The target was a PLAT domain-containing protein from Flammeovirga.

Target sequence: MMKKSLTLISLLLIGLFSCNNDTDEGPLPTISNYTIEGEAHDHARLSDEGEEPELEMGGEAHIDAELAGEALQTVLLDIHWGEGHTHSRLNANGEDEPKWTEKIEWKFGVGTEVENGLTPEGVFPNNHDFHQHIDVPEGVLEGEYHFVLHLWDQKGNETQQNITVHVHGHEHEDGEHAE

Starting binder: QIPPEQMTREHGEEYYRLYQQSQYKYYAENGPAGISPEAARNYAIFRAFKEARREARNAASGRRSPSDLLQ

Predicted starting complex, target first:
């Protein structure tokens, strides 16, 4: 009774071949209210709404977003070096501290007992309120990083949003007190 | 009832877990679309907690003092 429209759409598309890579027939998924907050805050620095979030090495990043679409499938957080200042006074050469690079994937419909499983098995929701804690590594290059959140639905439609985040050392890093 | 600005981190984060619990139960009973009223309430409390923490951090950091890059 309810699947006849899907069958009709499928039949109409049979004449098309797969070389048309821009056939995103449905609406794109959406990411709303994407925010990043550090748990170990830098008490000495001022921050306000709209300013770049600040994270401390060895602390936590709290990621929040409201996800929507049709049958959500995958969330990926891609953390990588931004384009801001490098190395300056933190390390003598900047070459001794690696840039933080990390990709973390979460899946809908794989079961909540599965690592990074967001929903029970077989459940691909249309809406999900996303909240995750990410460990901020020690010993990485201080500076600006891109936190790109990607969201896919089961049809392969994708959306993404970026937040630029400043990552700094905590007080036992020798650079802070040398001044 | 504890106001959001008085919640500890652990207390506020518990509302996210309660949202998950409520919403997983909803999925099992109703399918993938929508949010249960219970899950919505738990998430709203969690969000209010997050906003209260942000406001407290802004007040403590003196956002109001260097409004003109004086400091």
């Amino acid at each position: 009774m309810m699947k006849k429209s899907l069958t009709l759409i499928s039949l109409l598309l049979i004449g098309l071949f797969s070389c048309n890579n821009d056939t995103d027939e449905g609406p794109l998924p959406t990411i709303s209210n994407y925010t990043i907050e550090g748990e170990a805050h830098d008490h000495a620095r001022l921050s306000d709404e709209g300013e770049e979030p600040e994270l401390e090495m060895g602390g936590e990043a709290h990621i929040d977003a409201e996800l929507a679409g049709e049958a959500l499938q995958t969330v990926l957080l891609d953390i990588h070096w931004g384009e801001g200042h490098t190395h300056s006074r933190l390390n003598a050469n900047g070459e001794d501290e690696p840039k933080w690079t990390e990709k973390i994937e979460w899946k809908f419909g794989v079961g909540t007992e599965v690592e990074n499983g967001l929903t029970p098995e077989g459940v691909f929701p249309n809406n999900h309120d996303f909240h995750q804690h990410i460990d901020v590594p020690e010993g990485v290059l201080e500076g600006e990083y891109h936190f790109v959140l990607h969201l896919w639905d089961q049809k392969g439609n994708e959306t993404q949003q970026n937040i630029t985040v400043h990552v700094h050392g905590h007080e036992h890093e020798d650079g802070e007190h040398a001044e | 009832q504890i106001p959001p600005e008085q919640m500890t981190r652990e207390h506020g984060e518990e509302y996210y877990r309660l949202y998950q619990q409520s919403q997983y139960k909803y999925y099992a009973e109703n399918g993938p679309a929508g949010i249960s009223p219970e899950a919505a309430r738990n998430y709203a409390i969690f969000r209010a907690f997050k906003e209260a923490r942000r406001e407290a951090r802004n007040a403590a950091s003196g956002r109001r003092s260097p409004s003109d890059l004086l400091q």

All structures and outcomes here came from computing and comparing predicted complexes, and none was measured.

According to the prediction, the Y27R variant bound far worse than the starting design. Binder Y27, on helix 1, had rested against target V123 and P125 and hydrogen-bonded to the backbone of N127. With arginine, the binder could not be placed reliably. A flat ring probably suited that nonpolar stretch of loop better than a flexible, charged chain.

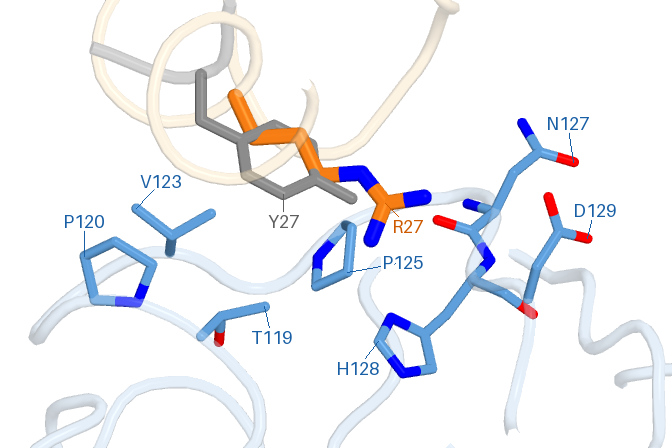
Y27R laid onto the earlier pose near target V123, P125 and N127, with the old side chain gray, the new one orange and target residues blue. These views use one predicted model apiece and draw its polar contacts as dashes; the description keeps to bonds found in a majority of the models.

In the computational screen, E13Y was predicted to weaken binding severely. Binder E13, on helix 1, had hydrogen-bonded to and packed against both H131 and H133 on a target strand. The variant had no dependable binding geometry, perhaps because a bulky ring with one hydroxyl could not bridge two histidines as the carboxylate had.

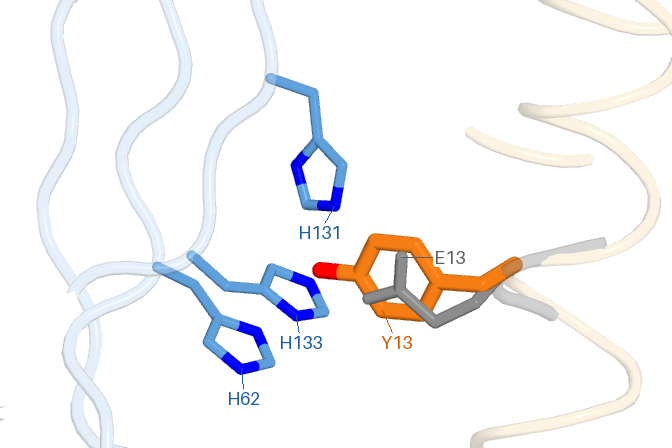
E13Y laid onto the earlier pose, with target H62, H131 and H133.

With N58R in place, the binder was expected to bind better, and this variant became the incumbent, the design on which further substitutions were made. Neither asparagine nor arginine at this helix 2 position held a steady target contact, so the contacts did not explain the gain. Extra positive charge near the target's acidic D48 and E49 may have helped at a distance.

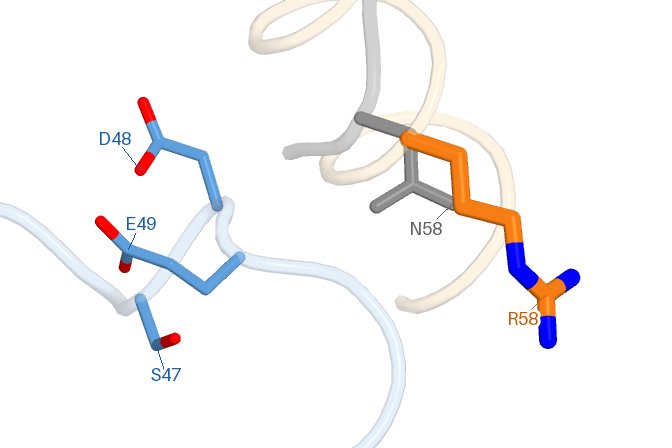
N58R with target S47, D48 and E49.

E13A was predicted to be highly detrimental relative to the incumbent. Alanine removed the carboxylate that had engaged target H131 and H133, and no convincing complex emerged. Since a methyl group was unlikely to clash, this suggested that losing the glutamate's interactions was damaging in itself.

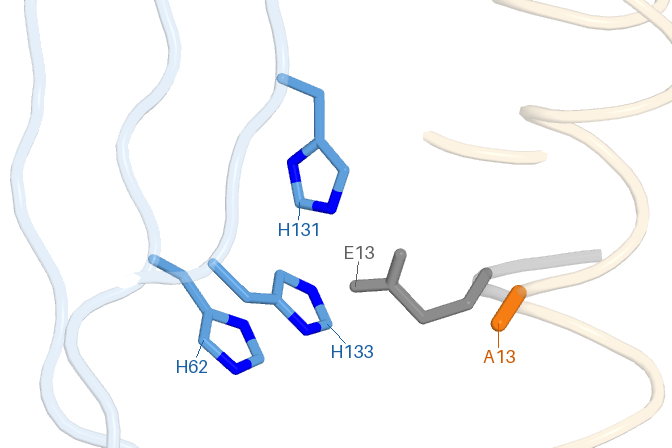
E13A beside target H62, H131 and H133.

The K50Y variant bound far worse than the incumbent in the prediction. Binder K50, on helix 2, had formed salt bridges with E37 and D64 on the target's strands, whereas the tyrosine variant had no trustworthy placement. A neutral ring could not balance those two carboxylates, which likely accounted for the loss.

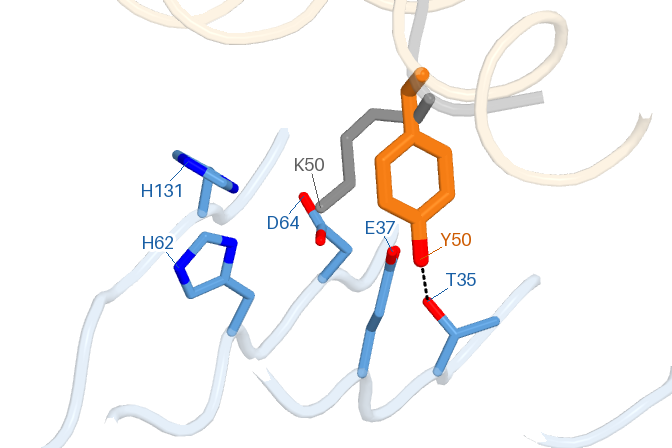
K50Y among target T35, E37, H62, D64 and H131.

Y16F was predicted to weaken binding sharply. On helix 1, binder Y16 had lain against target H131 and hydrogen-bonded to the backbone of D129. Phenylalanine kept the ring and lacked only the hydroxyl, yet the binder's position became uncertain. That pointed to the hydroxyl as an anchor, since a hydrogen bond to a strand's backbone can help fix the alignment of two partners.

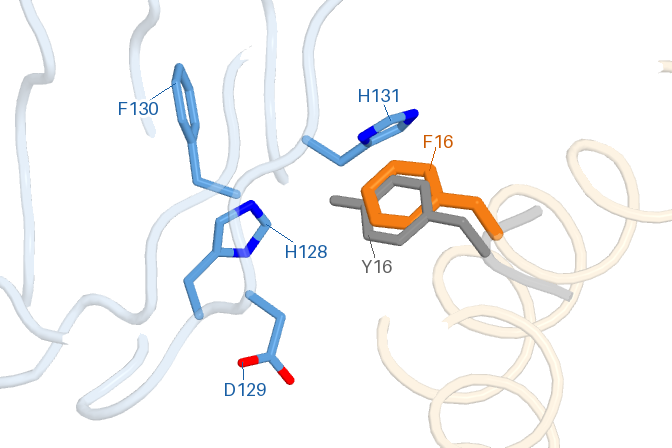
Y16F alongside target H128, D129, F130 and H131.

With E13S in place, modelled binding was far worse, and the binder found no reliable pose. Serine can form hydrogen bonds, but it is neutral and much shorter than glutamate. It probably could not reach from helix 1 to both target H131 and H133, so polarity alone seemed insufficient.

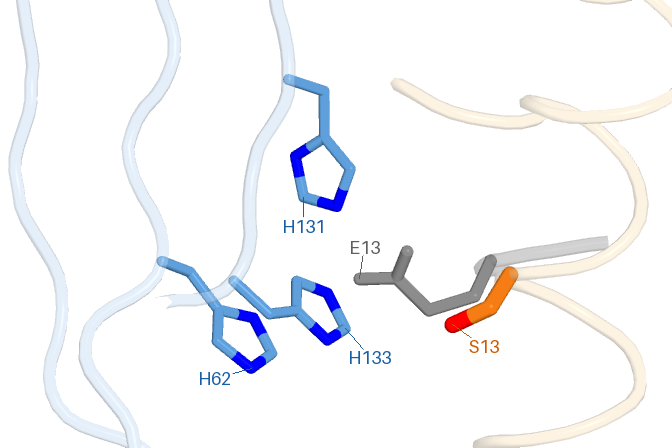
E13S with target H62, H131 and H133.

E13R came out as strongly detrimental to predicted binding, leaving no well-defined complex. Arginine had the length that serine lacked, but it reversed the charge and offered hydrogen-bond donors where glutamate had offered acceptors. Target H131 and H133 apparently needed the appropriate chemistry as well as reach.

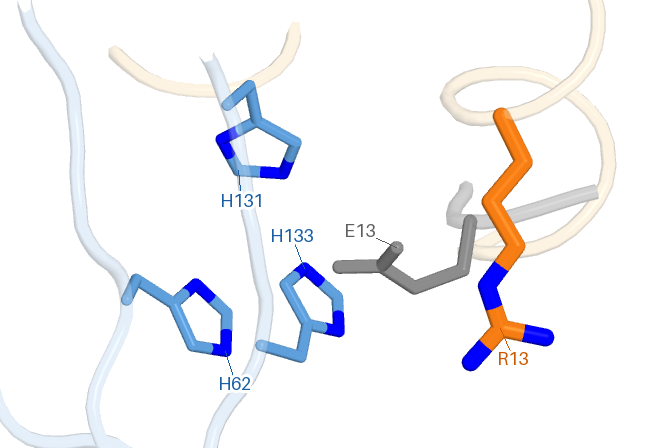
E13R near target H62, H131 and H133.

According to the prediction, the R9A variant bound better, making R9A/N58R the incumbent. Binder R9, on helix 1, had leaned on target E39 and formed a salt bridge with E60, while alanine made no lasting contact. The lost contacts did not explain the improvement. One possibility was that the salt bridge had not repaid the cost of immobilizing and desolvating a long arginine.

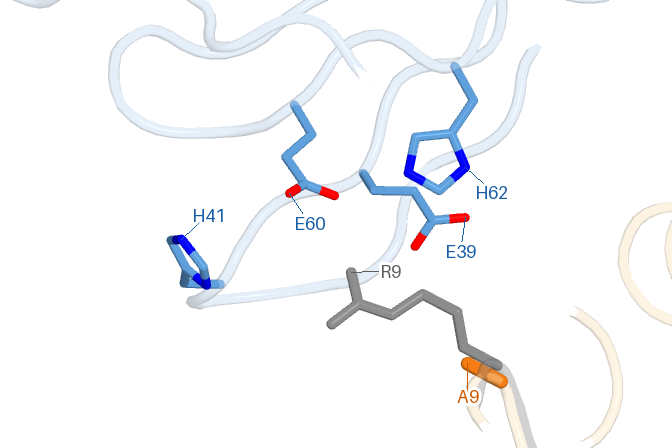
R9A with target E39, H41, E60 and H62.

In the screen, R53Q was predicted to weaken binding. Binder R53, on helix 2, had formed a salt bridge with target E39, and glutamine kept no steady contact. The bridge from binder K50 to target D64 also disappeared. New packing of binder Y24 against target L118 and T119, and of binder R54 against target E37, evidently did not compensate. The positive charge looked like the useful feature at position 53.

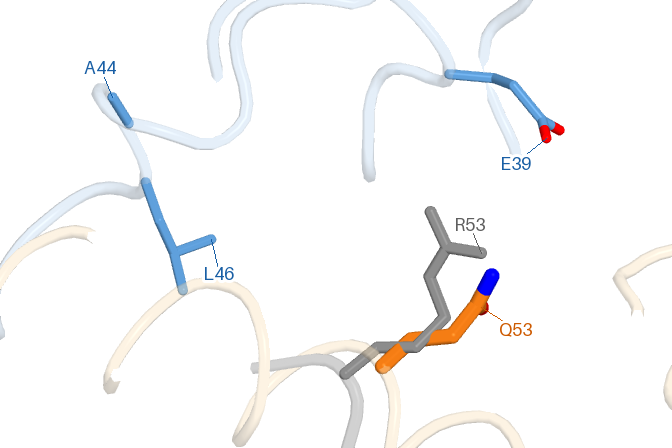
R53Q near target E39, A44 and L46.

With Y43L in place, the binder was expected to bind about as well as the incumbent, which was retained. Binder Y43, on helix 2, had hydrogen-bonded to target E66 and packed against E66 and D129; leucine kept only the D129 packing. Binder R47 gained a salt bridge to target D129, while binder K50 lost its bridge to target E37 and binder R57 lost contact with target L46. These changes may have roughly cancelled, and the tyrosine's hydrogen bond appeared dispensable.

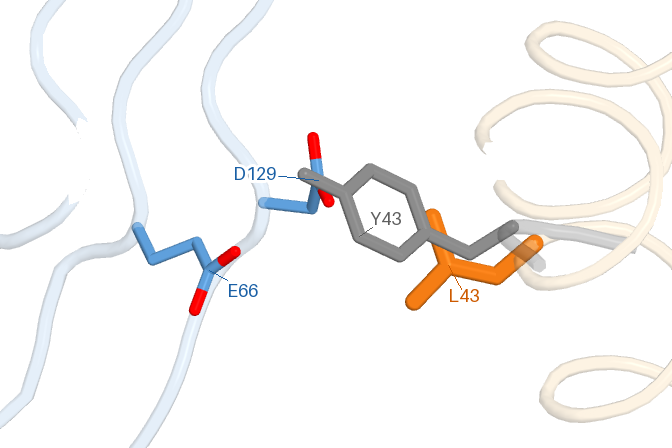
Y43L with target E66 and D129.

R53M was predicted to be detrimental relative to the incumbent. Methionine preserved much of arginine's length but lost the salt bridge to target E39 and found no stable partner. The binder shifted, bringing its Y24 against target T119 and its I35 against target N127. Both a polar and a nonpolar neutral replacement had now fallen short, strengthening the case for charge at this position.

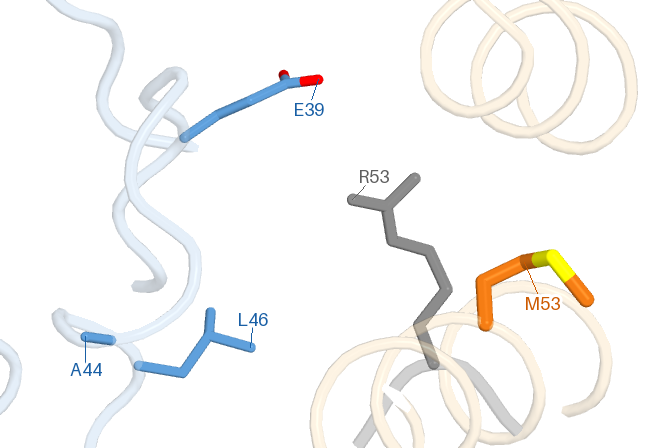
R53M near target E39, A44 and L46.

The R57I variant was computed to bind much like the incumbent and was not carried forward. Arginine and isoleucine at this helix 2 position both packed against target L46, and binder K50 added packing against target D64. A leucine can be met by either a branched hydrocarbon or the aliphatic stem of an arginine, which may explain the tolerance.

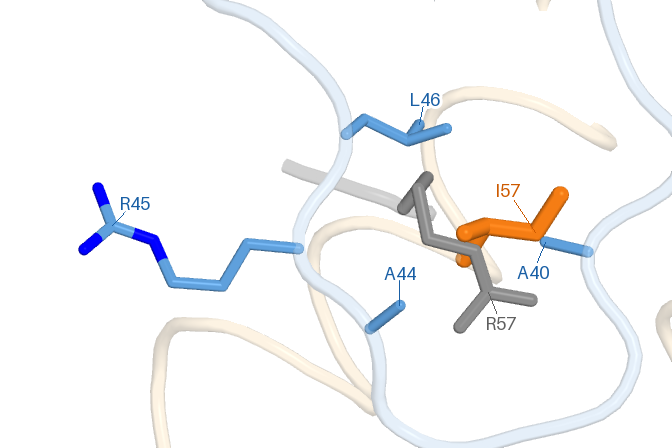
R57I with target A40, A44, R45 and L46.

P32L was predicted to weaken binding. Binder P32, in the loop between the helices, had only grazed target V123, F124, P125 and N126, and leucine made no persistent contact. Such light contacts explained little. Proline restricts the backbone, so the substitution may have loosened a useful loop shape.

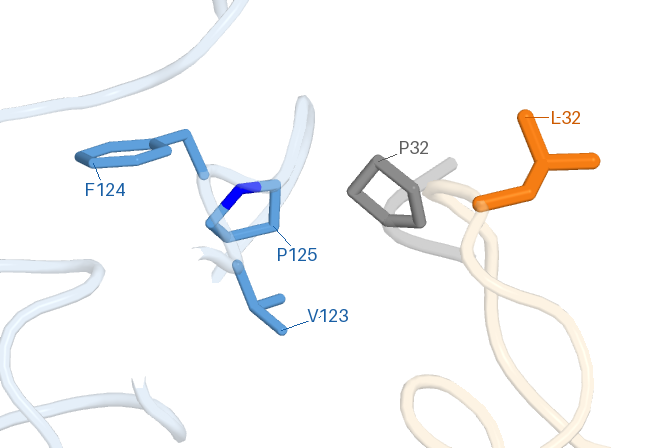
P32L beside target V123, F124 and P125.

With Y16E in place, predicted binding was far worse. In the incumbent, binder Y16 had hydrogen-bonded to the backbones of target D129 and H131 and packed against both residues. The glutamate variant could not be positioned with confidence. Like phenylalanine, it lacked the hydroxyl, but it also gave up the ring and put a negative charge near target D129, probably an additional handicap.

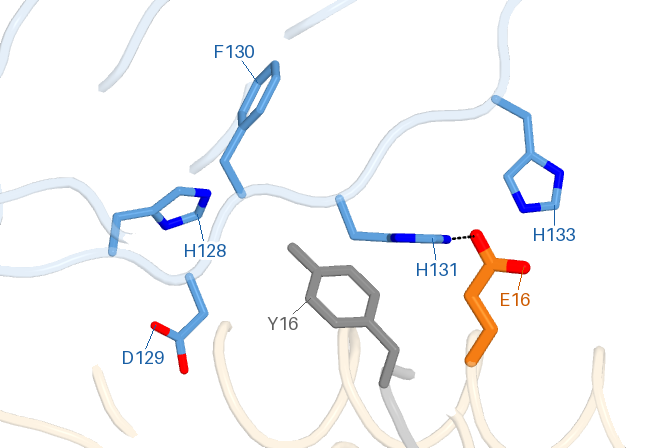
Y16E alongside target H128, D129, F130, H131 and H133.

E13S, now made on the R9A/N58R background, was again predicted to be highly detrimental. The incumbent's glutamate still held target H131 and H133, and serine again left the pose unresolved. The gain from R9A had apparently not made the binder any less dependent on that interaction.

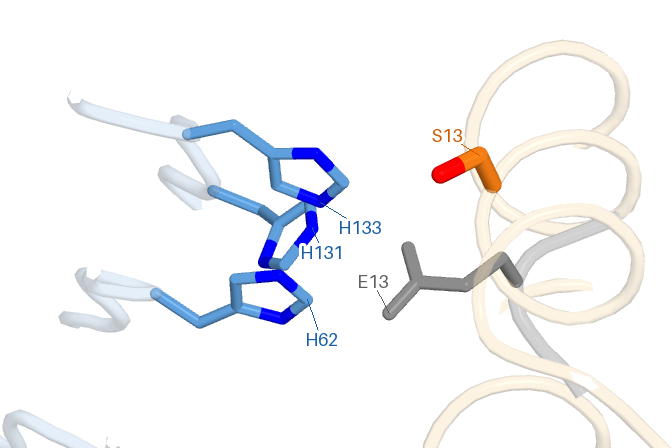
E13S next to target H62, H131 and H133.

According to the prediction, the A33N variant bound better, and it became the incumbent. Binder A33, in the connecting loop, had just brushed target N126. Asparagine packed against that residue and hydrogen-bonded to both its side chain and its backbone. Binder Y27 also gained packing against target P120, as did binder R54 against target E37, while the hydrogen bond from binder Y43 to target E66 was lost. An amide can both donate and accept hydrogen bonds, which probably suited it to this polar spot on the target loop.

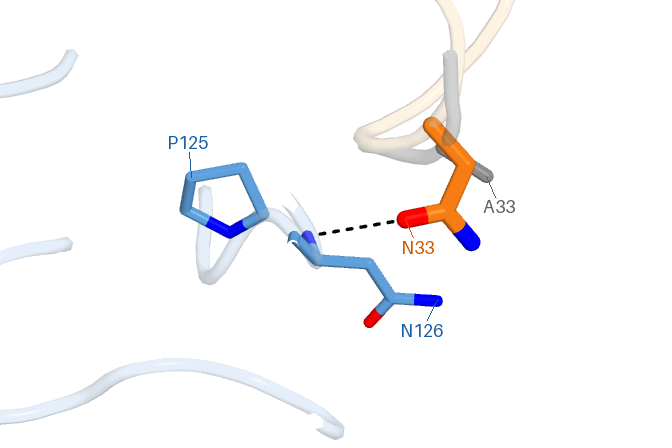
A33N with target P125 and N126.

In the screen, F46N was predicted to weaken binding drastically. Binder F46, on helix 2, had sat against target H131, the histidine also engaged by binder E13 and Y16. Asparagine gave no credible pose, presumably because a small polar amide could not replace the broad face of the ring.

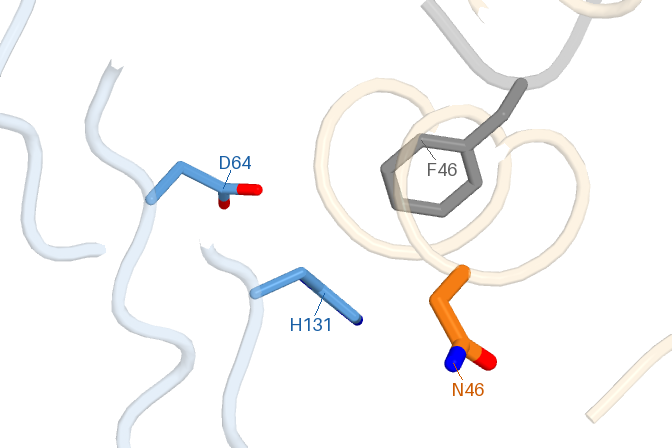
F46N laid onto the earlier pose, with target D64 and H131.

The best design overall was R9A/A33N/N58R. It had a confidently modelled interface and was predicted to bind far better than the start.

Final binder: QIPPEQMTAEHGEEYYRLYQQSQYKYYAENGPNGISPEAARNYAIFRAFKEARREARRAASGRRSPSDLLQ

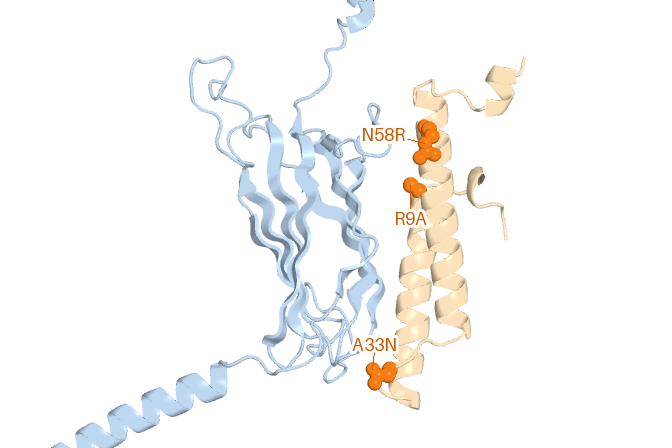
The whole final complex, with the target pale blue, the binder pale orange and the side chains of R9A/A33N/N58R as orange spheres.

The predictions favored a binder anchored on the target strand carrying D129, H131 and H133. That meant glutamate at binder position 13 for the histidine pair, tyrosine with its hydroxyl at 16 for the backbone, and a phenyl ring at 46 against H131. Along the neighboring target loop, they favored tyrosine at binder position 27 against P120, V123 and P125, proline at 32, and asparagine at 33 for N126. Binder Y19 and Y24 also contacted this strand and loop, respectively, but were never varied.

Opposite the target's acidic E37, D64 and E39, the predictions favored positive side chains at binder positions 50 and 53. Binder R47, R54 and R63 formed further salt bridges whose importance went untested. Alanine at 9 and arginine at 58 were preferred without steady contacts, while position 43 tolerated leucine and 57 tolerated isoleucine. The changes to avoid, as far as the predictions went, were replacing binder E13 or P32, removing the Y16 hydroxyl, trading the rings at 27 or 46 for polar side chains, and neutralizing K50 or R53.